Reading the interface of a minibinder against 6-carboxy-5,6,7,8-tetrahydropterin synthase

The surface this binder covered, on 6-carboxy-5,6,7,8-tetrahydropterin synthase from Bacillota, was a patch of strands, loops and a little helix, mixing acidic side chains with histidines and nonpolar residues. The binder was a helical miniprotein of 66 residues. Nothing here was measured: every structure and every effect on binding is a prediction.

Target sequence: MVALTYIFTFEAAHCLEGYAGDCAHLHGHSYRLEVTVKGPVQADGMVIDFAVLKTLVEESIINRVDHQYLNEVVSFVPTCENLLLWFWKELGAALKPYPHLVLERLVLWETSNARAEITREMESR

Starting binder: QRRARRAARTDEQIEREIRLAEEWIRRFESGRHGDEEYHDNYHIAQIIRPLLARLQRELERRRRAQ

Backbone model:
């Protein structure tokens, strides 16, 4: 088994609730998403072609969030944590055609100093 | 699409989002960013300017429907 990581960036804006529970803080971020998949090295010498992985992640999540006002894209409060849970679900579905691949880990950096992480072990509980 | 995901936004919520977007743009245009931060804010402005335009059009549409 070998783990592969591909890194994506996207820009998005969101508005989070303030003291009164209404949209109070409009922010924009340059997010960094690290996507880790794991699987056996196949006969062609690859776990998965990086170009295939890149396209799969772009089509399933990145193209849906990049340059978007996230409050209009998703129905939940678009915190880093909630985005990551949503990405996990969407990528898990997108990987179903690849039964030998496991979604191992996602890391979402909201800033250079702040990130959230999900692992397969965390989600198995 | 986007409207369907947020079907219950009130006029007051739209007005608040407009004020927040205008304030964000004002801060951006004032040039109170470091050089390394300006590039990221340039990309974020490409999100917030169209957002402001959409919010203004939606509020105008609702006022005409009243």
């Amino acid at each position: 088994m070998v783990a592969l990581t591909y890194i994506f960036t996207f820009e998005a804006a969101h508005c989070l609730e303030g003291y009164a529970g209404d949209c109070a803080h409009l922010h924009g971020h340059s997010y960094r998403l690290e996507v880790t998949v794991k699987g056996p090295v196949q006969a062609d010498g690859m776990v998965i072609d990086f170009a295939v992985l890149k396209t799969l992640v772009e089509e399933s999540i990145i193209n849906r969030v990049d340059h978007q006002y996230l409050n209009e894209v998703v129905s939940f409060v678009p915190t880093c944590e909630n985005l990551l849970l949503w990405f996990w679900k969407e990528l898990g579905a997108a990987l179903k055609p690849y039964p030998h691949l496991v979604l191992e880990r996602l890391v979402l950096w909201e800033t250079s100093n702040a990130r959230a992480e999900i692992t397969r072990e965390m989600e198995s509980r | 699409q986007r409207r369907a995901r947020r079907a219950a936004r009130t006029d007051e919520q739209i007005e608040r989002e407009i004020r927040l977007a205008e304030e964000w743009i004002r801060r951006f245009e004032s040039g109170r960013h470091g050089d390394e931060e300006y590039h990221d804010n340039y990309h974020i402005a490409q999100i917030i300017r169209p957002l402001l335009a959409r919010l203004q059009r939606e509020l105008e549409r609702r006022r005409r429907a009243q």

A script chose each round's changes and applied them to the incumbent, the best binder so far.

Round 1 tried E17->F and I44->R, and computed binding went down sharply. Binder E17 had hydrogen-bonded to target Y69, while I44 had rested on target G28 and H29. The variant could not be placed reliably, so a poor fit for the long, charged arginine is only a guess.

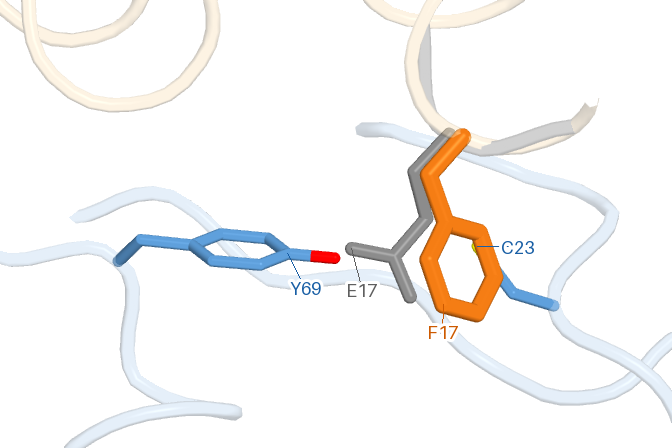
E17->F laid onto the earlier pose, with the old side chain gray, the new one orange, and target C23 and Y69 blue. The close-ups each come from a single predicted structure, whose polar contacts are dashed; the description keeps to bonds found in a majority of the models.

In round 2, R16->I with E17->W ranked lower. The tryptophan kept a hydrogen bond to target Y69 and reached N71, but the isoleucine gave up the salt bridge to target D22. The binder shifted and its I47 left target Y69, losses that may have outweighed the new contact.

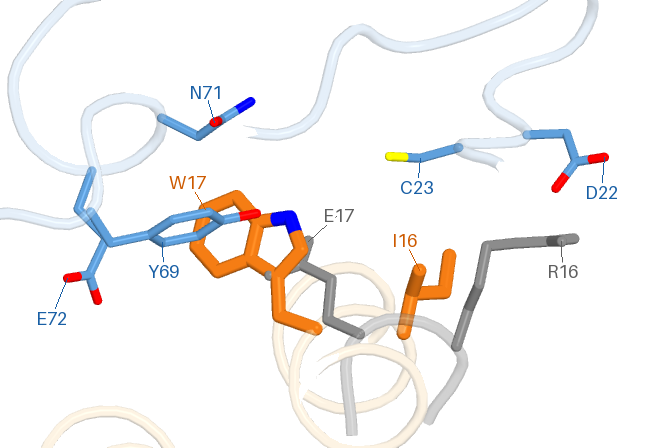
R16->I and E17->W with target D22, C23, Y69, N71 and E72.

Round 3, R6->Q and Q46->K, was predicted to weaken binding greatly. The lysine lay against target H67 without the former hydrogen bond, and Q6 only grazed target E72. Contacts formed elsewhere, but binder H43 and I44 came off target E11, G28 and H29, which perhaps cost more.

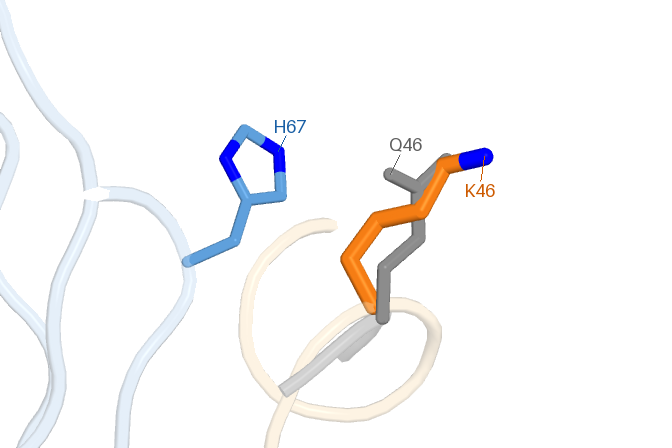
Q46->K beside target H67.

R16->E and R54->F, in round 4, ranked far lower. The arginines had formed salt bridges with target D22 and E72, respectively, and both were lost. A glutamate near D22 could also be repelled, though neither change was tested alone.

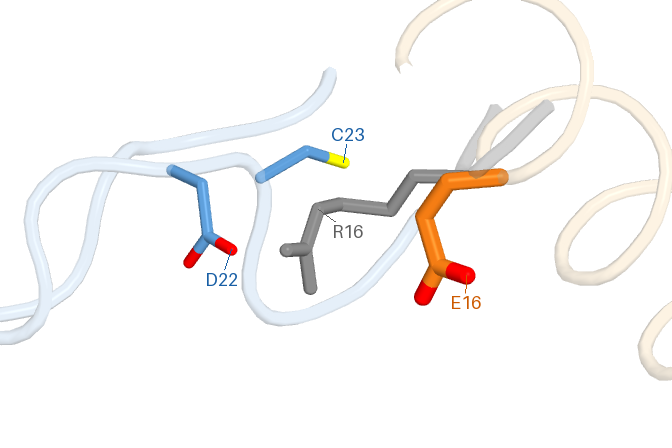
R16->E with target D22 and C23.

Round 5 paired D40->H with I44->Y and was predicted to be very harmful. Binder D40 had hydrogen-bonded to target S30, and I44 had covered target G28 and H29. Neither replacement held a steady contact, suggesting that the rings fitted this stretch poorly.

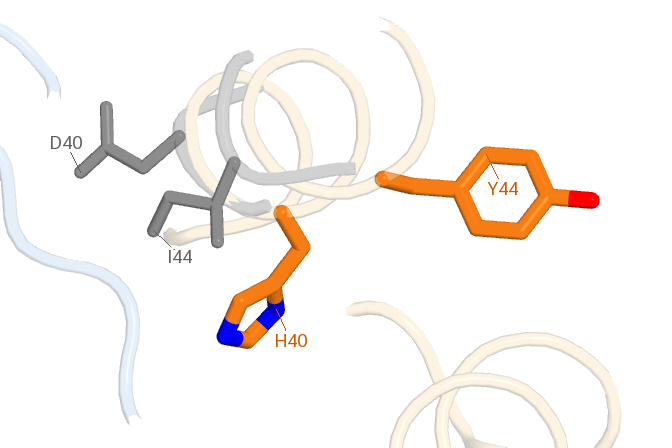
D40->H and I44->Y, with the old binder laid onto the new pose and no target residue close enough to draw.

Round 6 brought R6->N and Q46->D, and computed binding stayed about level. N6 brushed target E72, while the hydrogen bonds from binder position 46 to target H67 and from binder E17 to target Y69 disappeared. Apparently neither was essential in this setting.

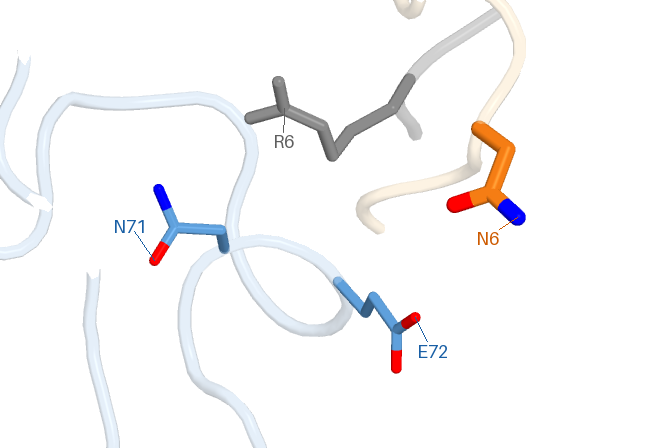
R6->N near target N71 and E72.

In round 7, R5->N and Q46->A were predicted to be harmless, but brought no gain and were not kept. The new residues made only glancing contact with target S75 and H67, respectively. The Q46 hydrogen bond again looked dispensable, so its loss alone probably did not explain round 3.

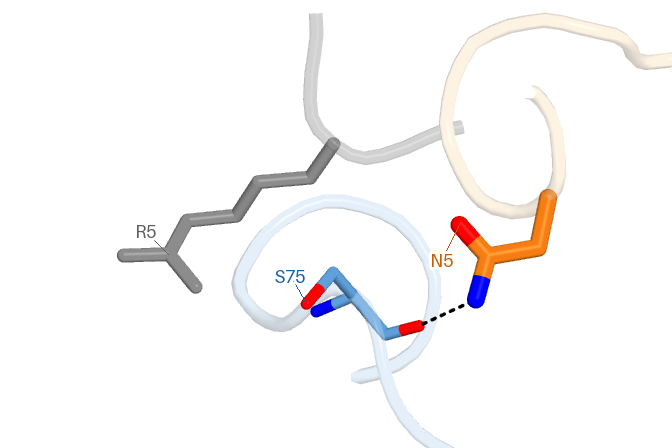
R5->N near target S75, with the old binder laid onto the new pose.

With R2->N and I47->T in round 8, computed binding went far down. Position 2 had no stable contact before or after. Binder I47 had nestled among target E11, A12, H67, Q68 and Y69, and the smaller, more polar threonine no longer reached E11 or Y69, making it the likelier cause.

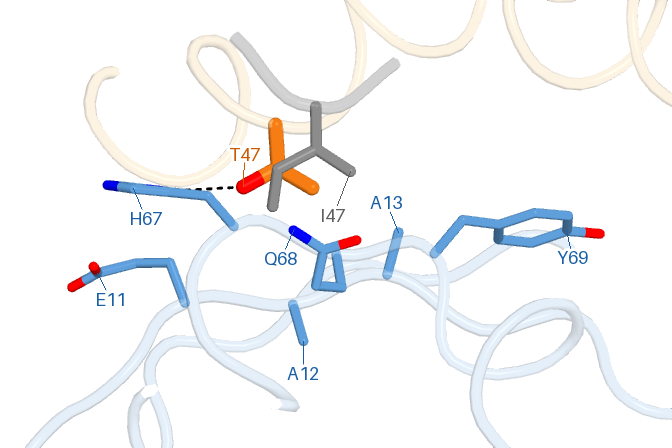
I47->T among target E11, A12, A13, H67, Q68 and Y69.

Round 9 tried R2->Y and R5->L, which were predicted to strengthen binding. Where the arginine had found no partner, Y2 hydrogen-bonded to target N71 and lay against the loop at S75, F76 and V77. Binder R6 gained a hydrogen bond to the target N71 backbone, although binder R9 lost its salt bridge to target E72. L5 made no lasting contact, so the tyrosine seems the likelier contributor, but it was not isolated. This pair was carried forward in the new incumbent.

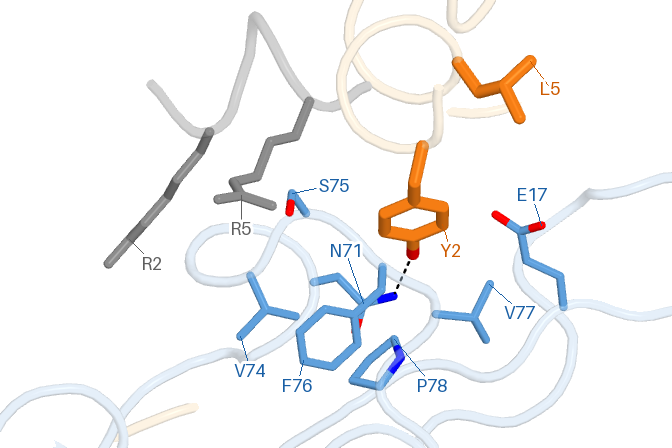
R2->Y and R5->L with target N71 and V74 through P78, the old binder laid onto the new pose.

Round 10, E17->R with I48->T, ranked far lower. Binder E17 had touched target C23 and Y69, and I48 had leaned on target L26. The pair reversed a charge and shrank a nonpolar side chain, but no dependable pose emerged to show which mattered.

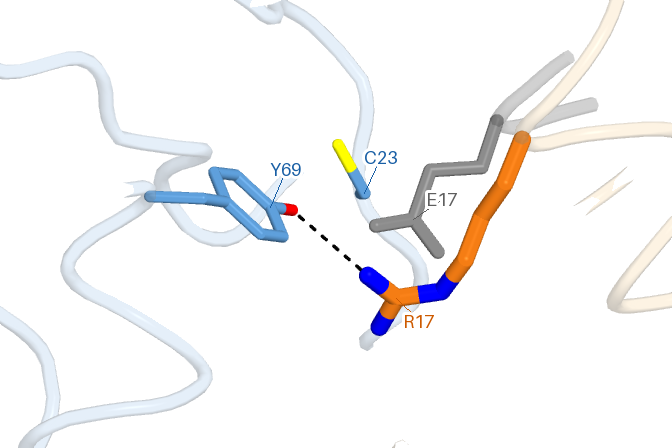
E17->R with target C23 and Y69.

In round 11, R3->Q and I44->V were predicted to weaken binding. Position 3 merely traded a faint touch on target V73 for one on S75. The valine kept target G28 and H29 but missed E11, which I44 reached in the incumbent, and hydrogen bonds to target Y69 and H67 vanished. Valine may have been too short.

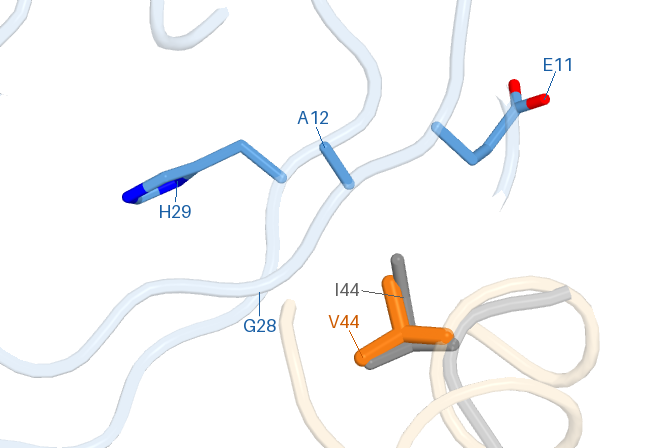
I44->V with target E11, A12, G28 and H29.

Y2->F and R16->S followed in round 12, and computed binding went down. Lacking the hydroxyl, F2 lost the hydrogen bond to target N71 and only skimmed F76. S16 dropped the bond R16 had been making to the target C23 backbone, and the binder moved. The hydroxyl may have held the ring in place, though the serine confounds that reading.

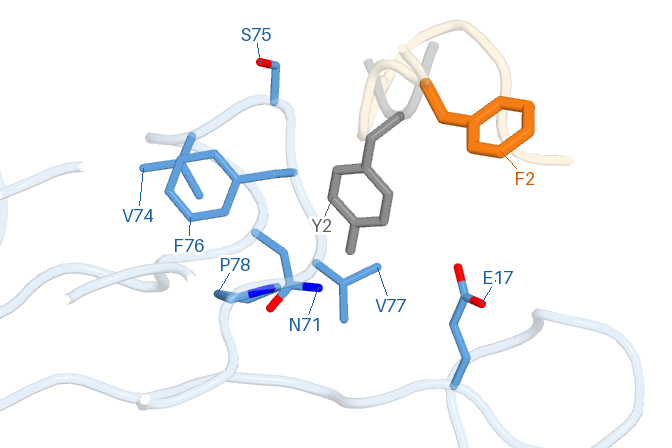
Y2->F with target N71 and V74 through P78.

Round 13 combined R3->Y with I48->F and ranked far lower. Both rings found partners, Y3 on target N71 and E72, and F48 on target A13 as well as L26. However, binder R6 and E17 lost their hydrogen bonds, and binder L20 left target A24. The added bulk plausibly displaced better interactions.

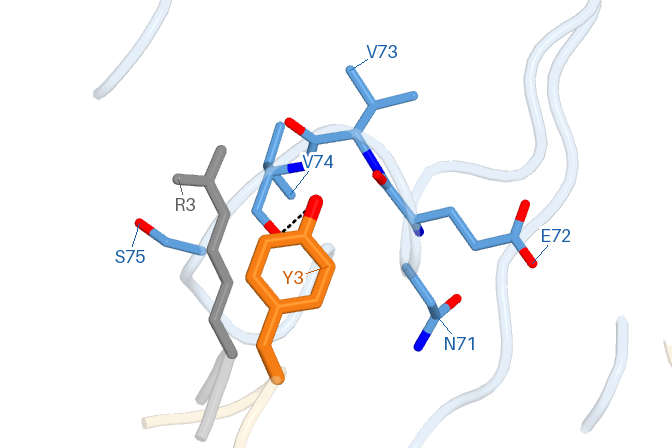
R3->Y beside target N71 through S75.

In round 14, R6->V and W24->Q were predicted to be very harmful. Q24 sat against target L26, which the tryptophan had hardly reached, but valine could not replace the arginine's bond to the target N71 backbone. The pose changed and binder Y2 lost much of its hold, hinting that R6 supported it.

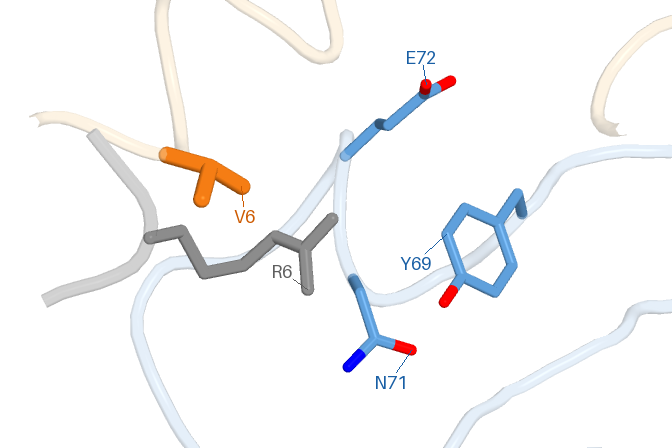
R6->V with target Y69, N71 and E72.

Round 15 made E36->D and R54->K, and computed binding went down. Position 36 stayed clear of the target. K54 kept the positive charge but not the salt bridge to target E72, which may need arginine's longer reach and broader charged tip. Binder Q46 also lost its bond to target H67.

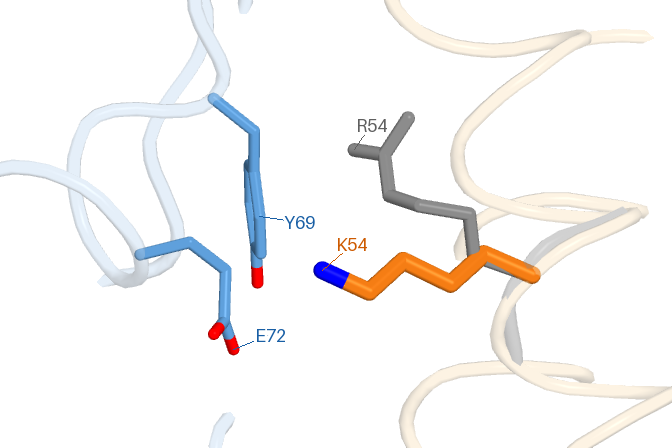
R54->K with target Y69 and E72.

L20->H and I47->Y, in round 16, were predicted to weaken binding severely. Binder L20 had covered target C23, A24 and L26, and I47 had filled the site around target A12 and Y69. With no trustworthy pose, one can only suspect that polar rings suited these aliphatic positions badly.

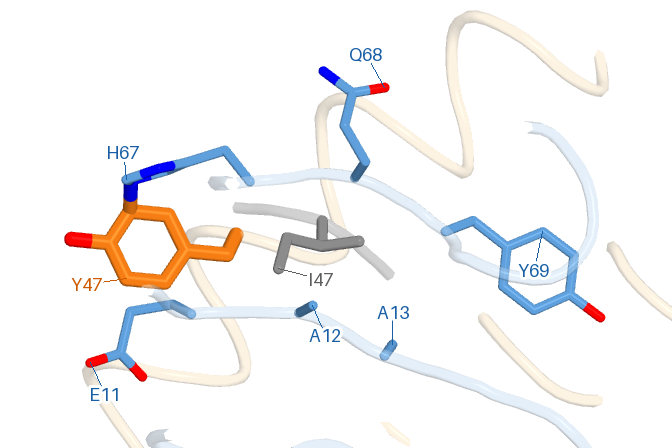
I47->Y with target E11, A12, A13, H67, Q68 and Y69.

Round 17 tried R6->D and E36->P, which ranked far lower. As with valine at position 6, the bond to the target N71 backbone went, the binder shifted, and its Y2 came away from target S75 and F76. Binder R9 regained target E72 without rescuing the design. The proline made no contact but might have strained its loop.

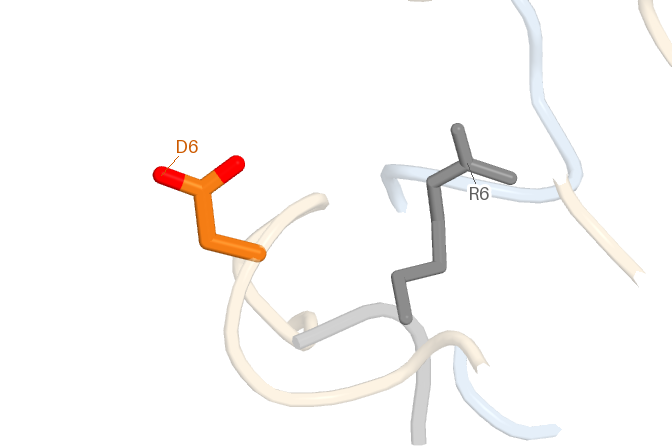
R6->D, with the old binder laid onto the new pose and no target residue near enough to show.

In round 18, with H39->V and H43->A, computed binding went up. V39 lightly touched target G28, H29 and S30, where the histidine had made no steady contact. A43 gave up a hydrogen bond to target H67 but sat against both it and E11. Binder D40 gained contact with target E11 and a backbone hydrogen bond to S30, and binder R16 recovered its salt bridge to target D22. Smaller side chains perhaps let this region settle closer. Both changes were kept.

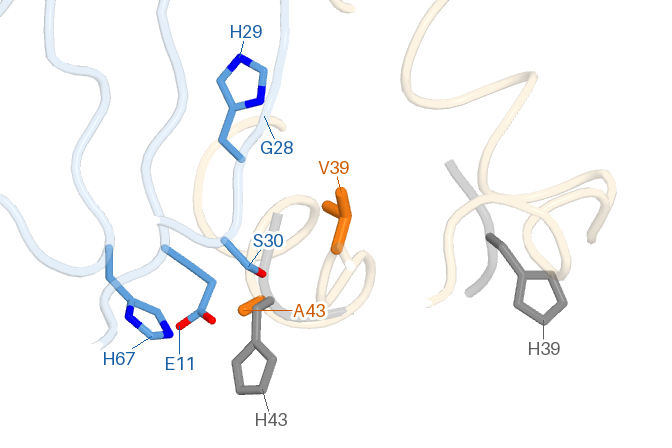
H39->V and H43->A with target E11, G28, H29, S30 and H67.

That design was the best overall, carrying R2->Y, R5->L, H39->V and H43->A. It ranked higher than the start, and its interface was predicted with confidence.

Final binder: QYRALRAARTDEQIEREIRLAEEWIRRFESGRHGDEEYVDNYAIAQIIRPLLARLQRELERRRRAQ

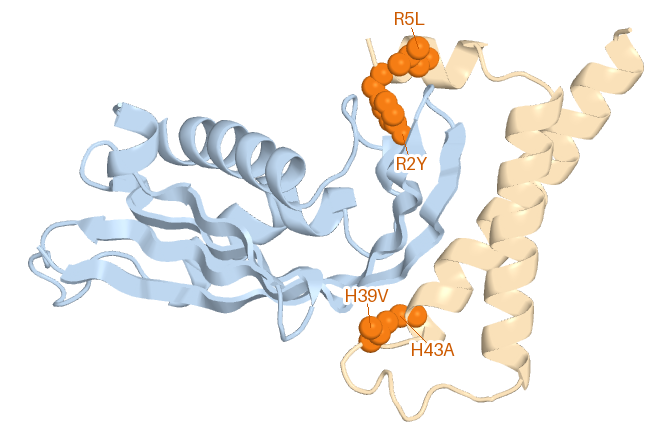
The final complex, with the target pale blue, the binder pale orange, and side chains that differ from the start as orange spheres.

For this target, the predictions favored an aliphatic core on the binder: L20 and I48 around target L26, I44 on target E11 and G28, and I47 and L51 around target Y69. At its edges they favored arginines at 16 and 54 facing target D22 and E72, and glutamate at 17 facing target Y69. Tyrosine at 2 and arginine at 6 appeared to hold the first helix to target N71 and the adjoining loop. Small residues at 39 and 43 were favored as a pair, while position 46 tolerated alanine or aspartate.

The predictions disfavored designs that removed those engaged arginines, resized the core side chains or made them polar, or put lysine at 46. Since changes always came in pairs, each single-position preference remains an inference.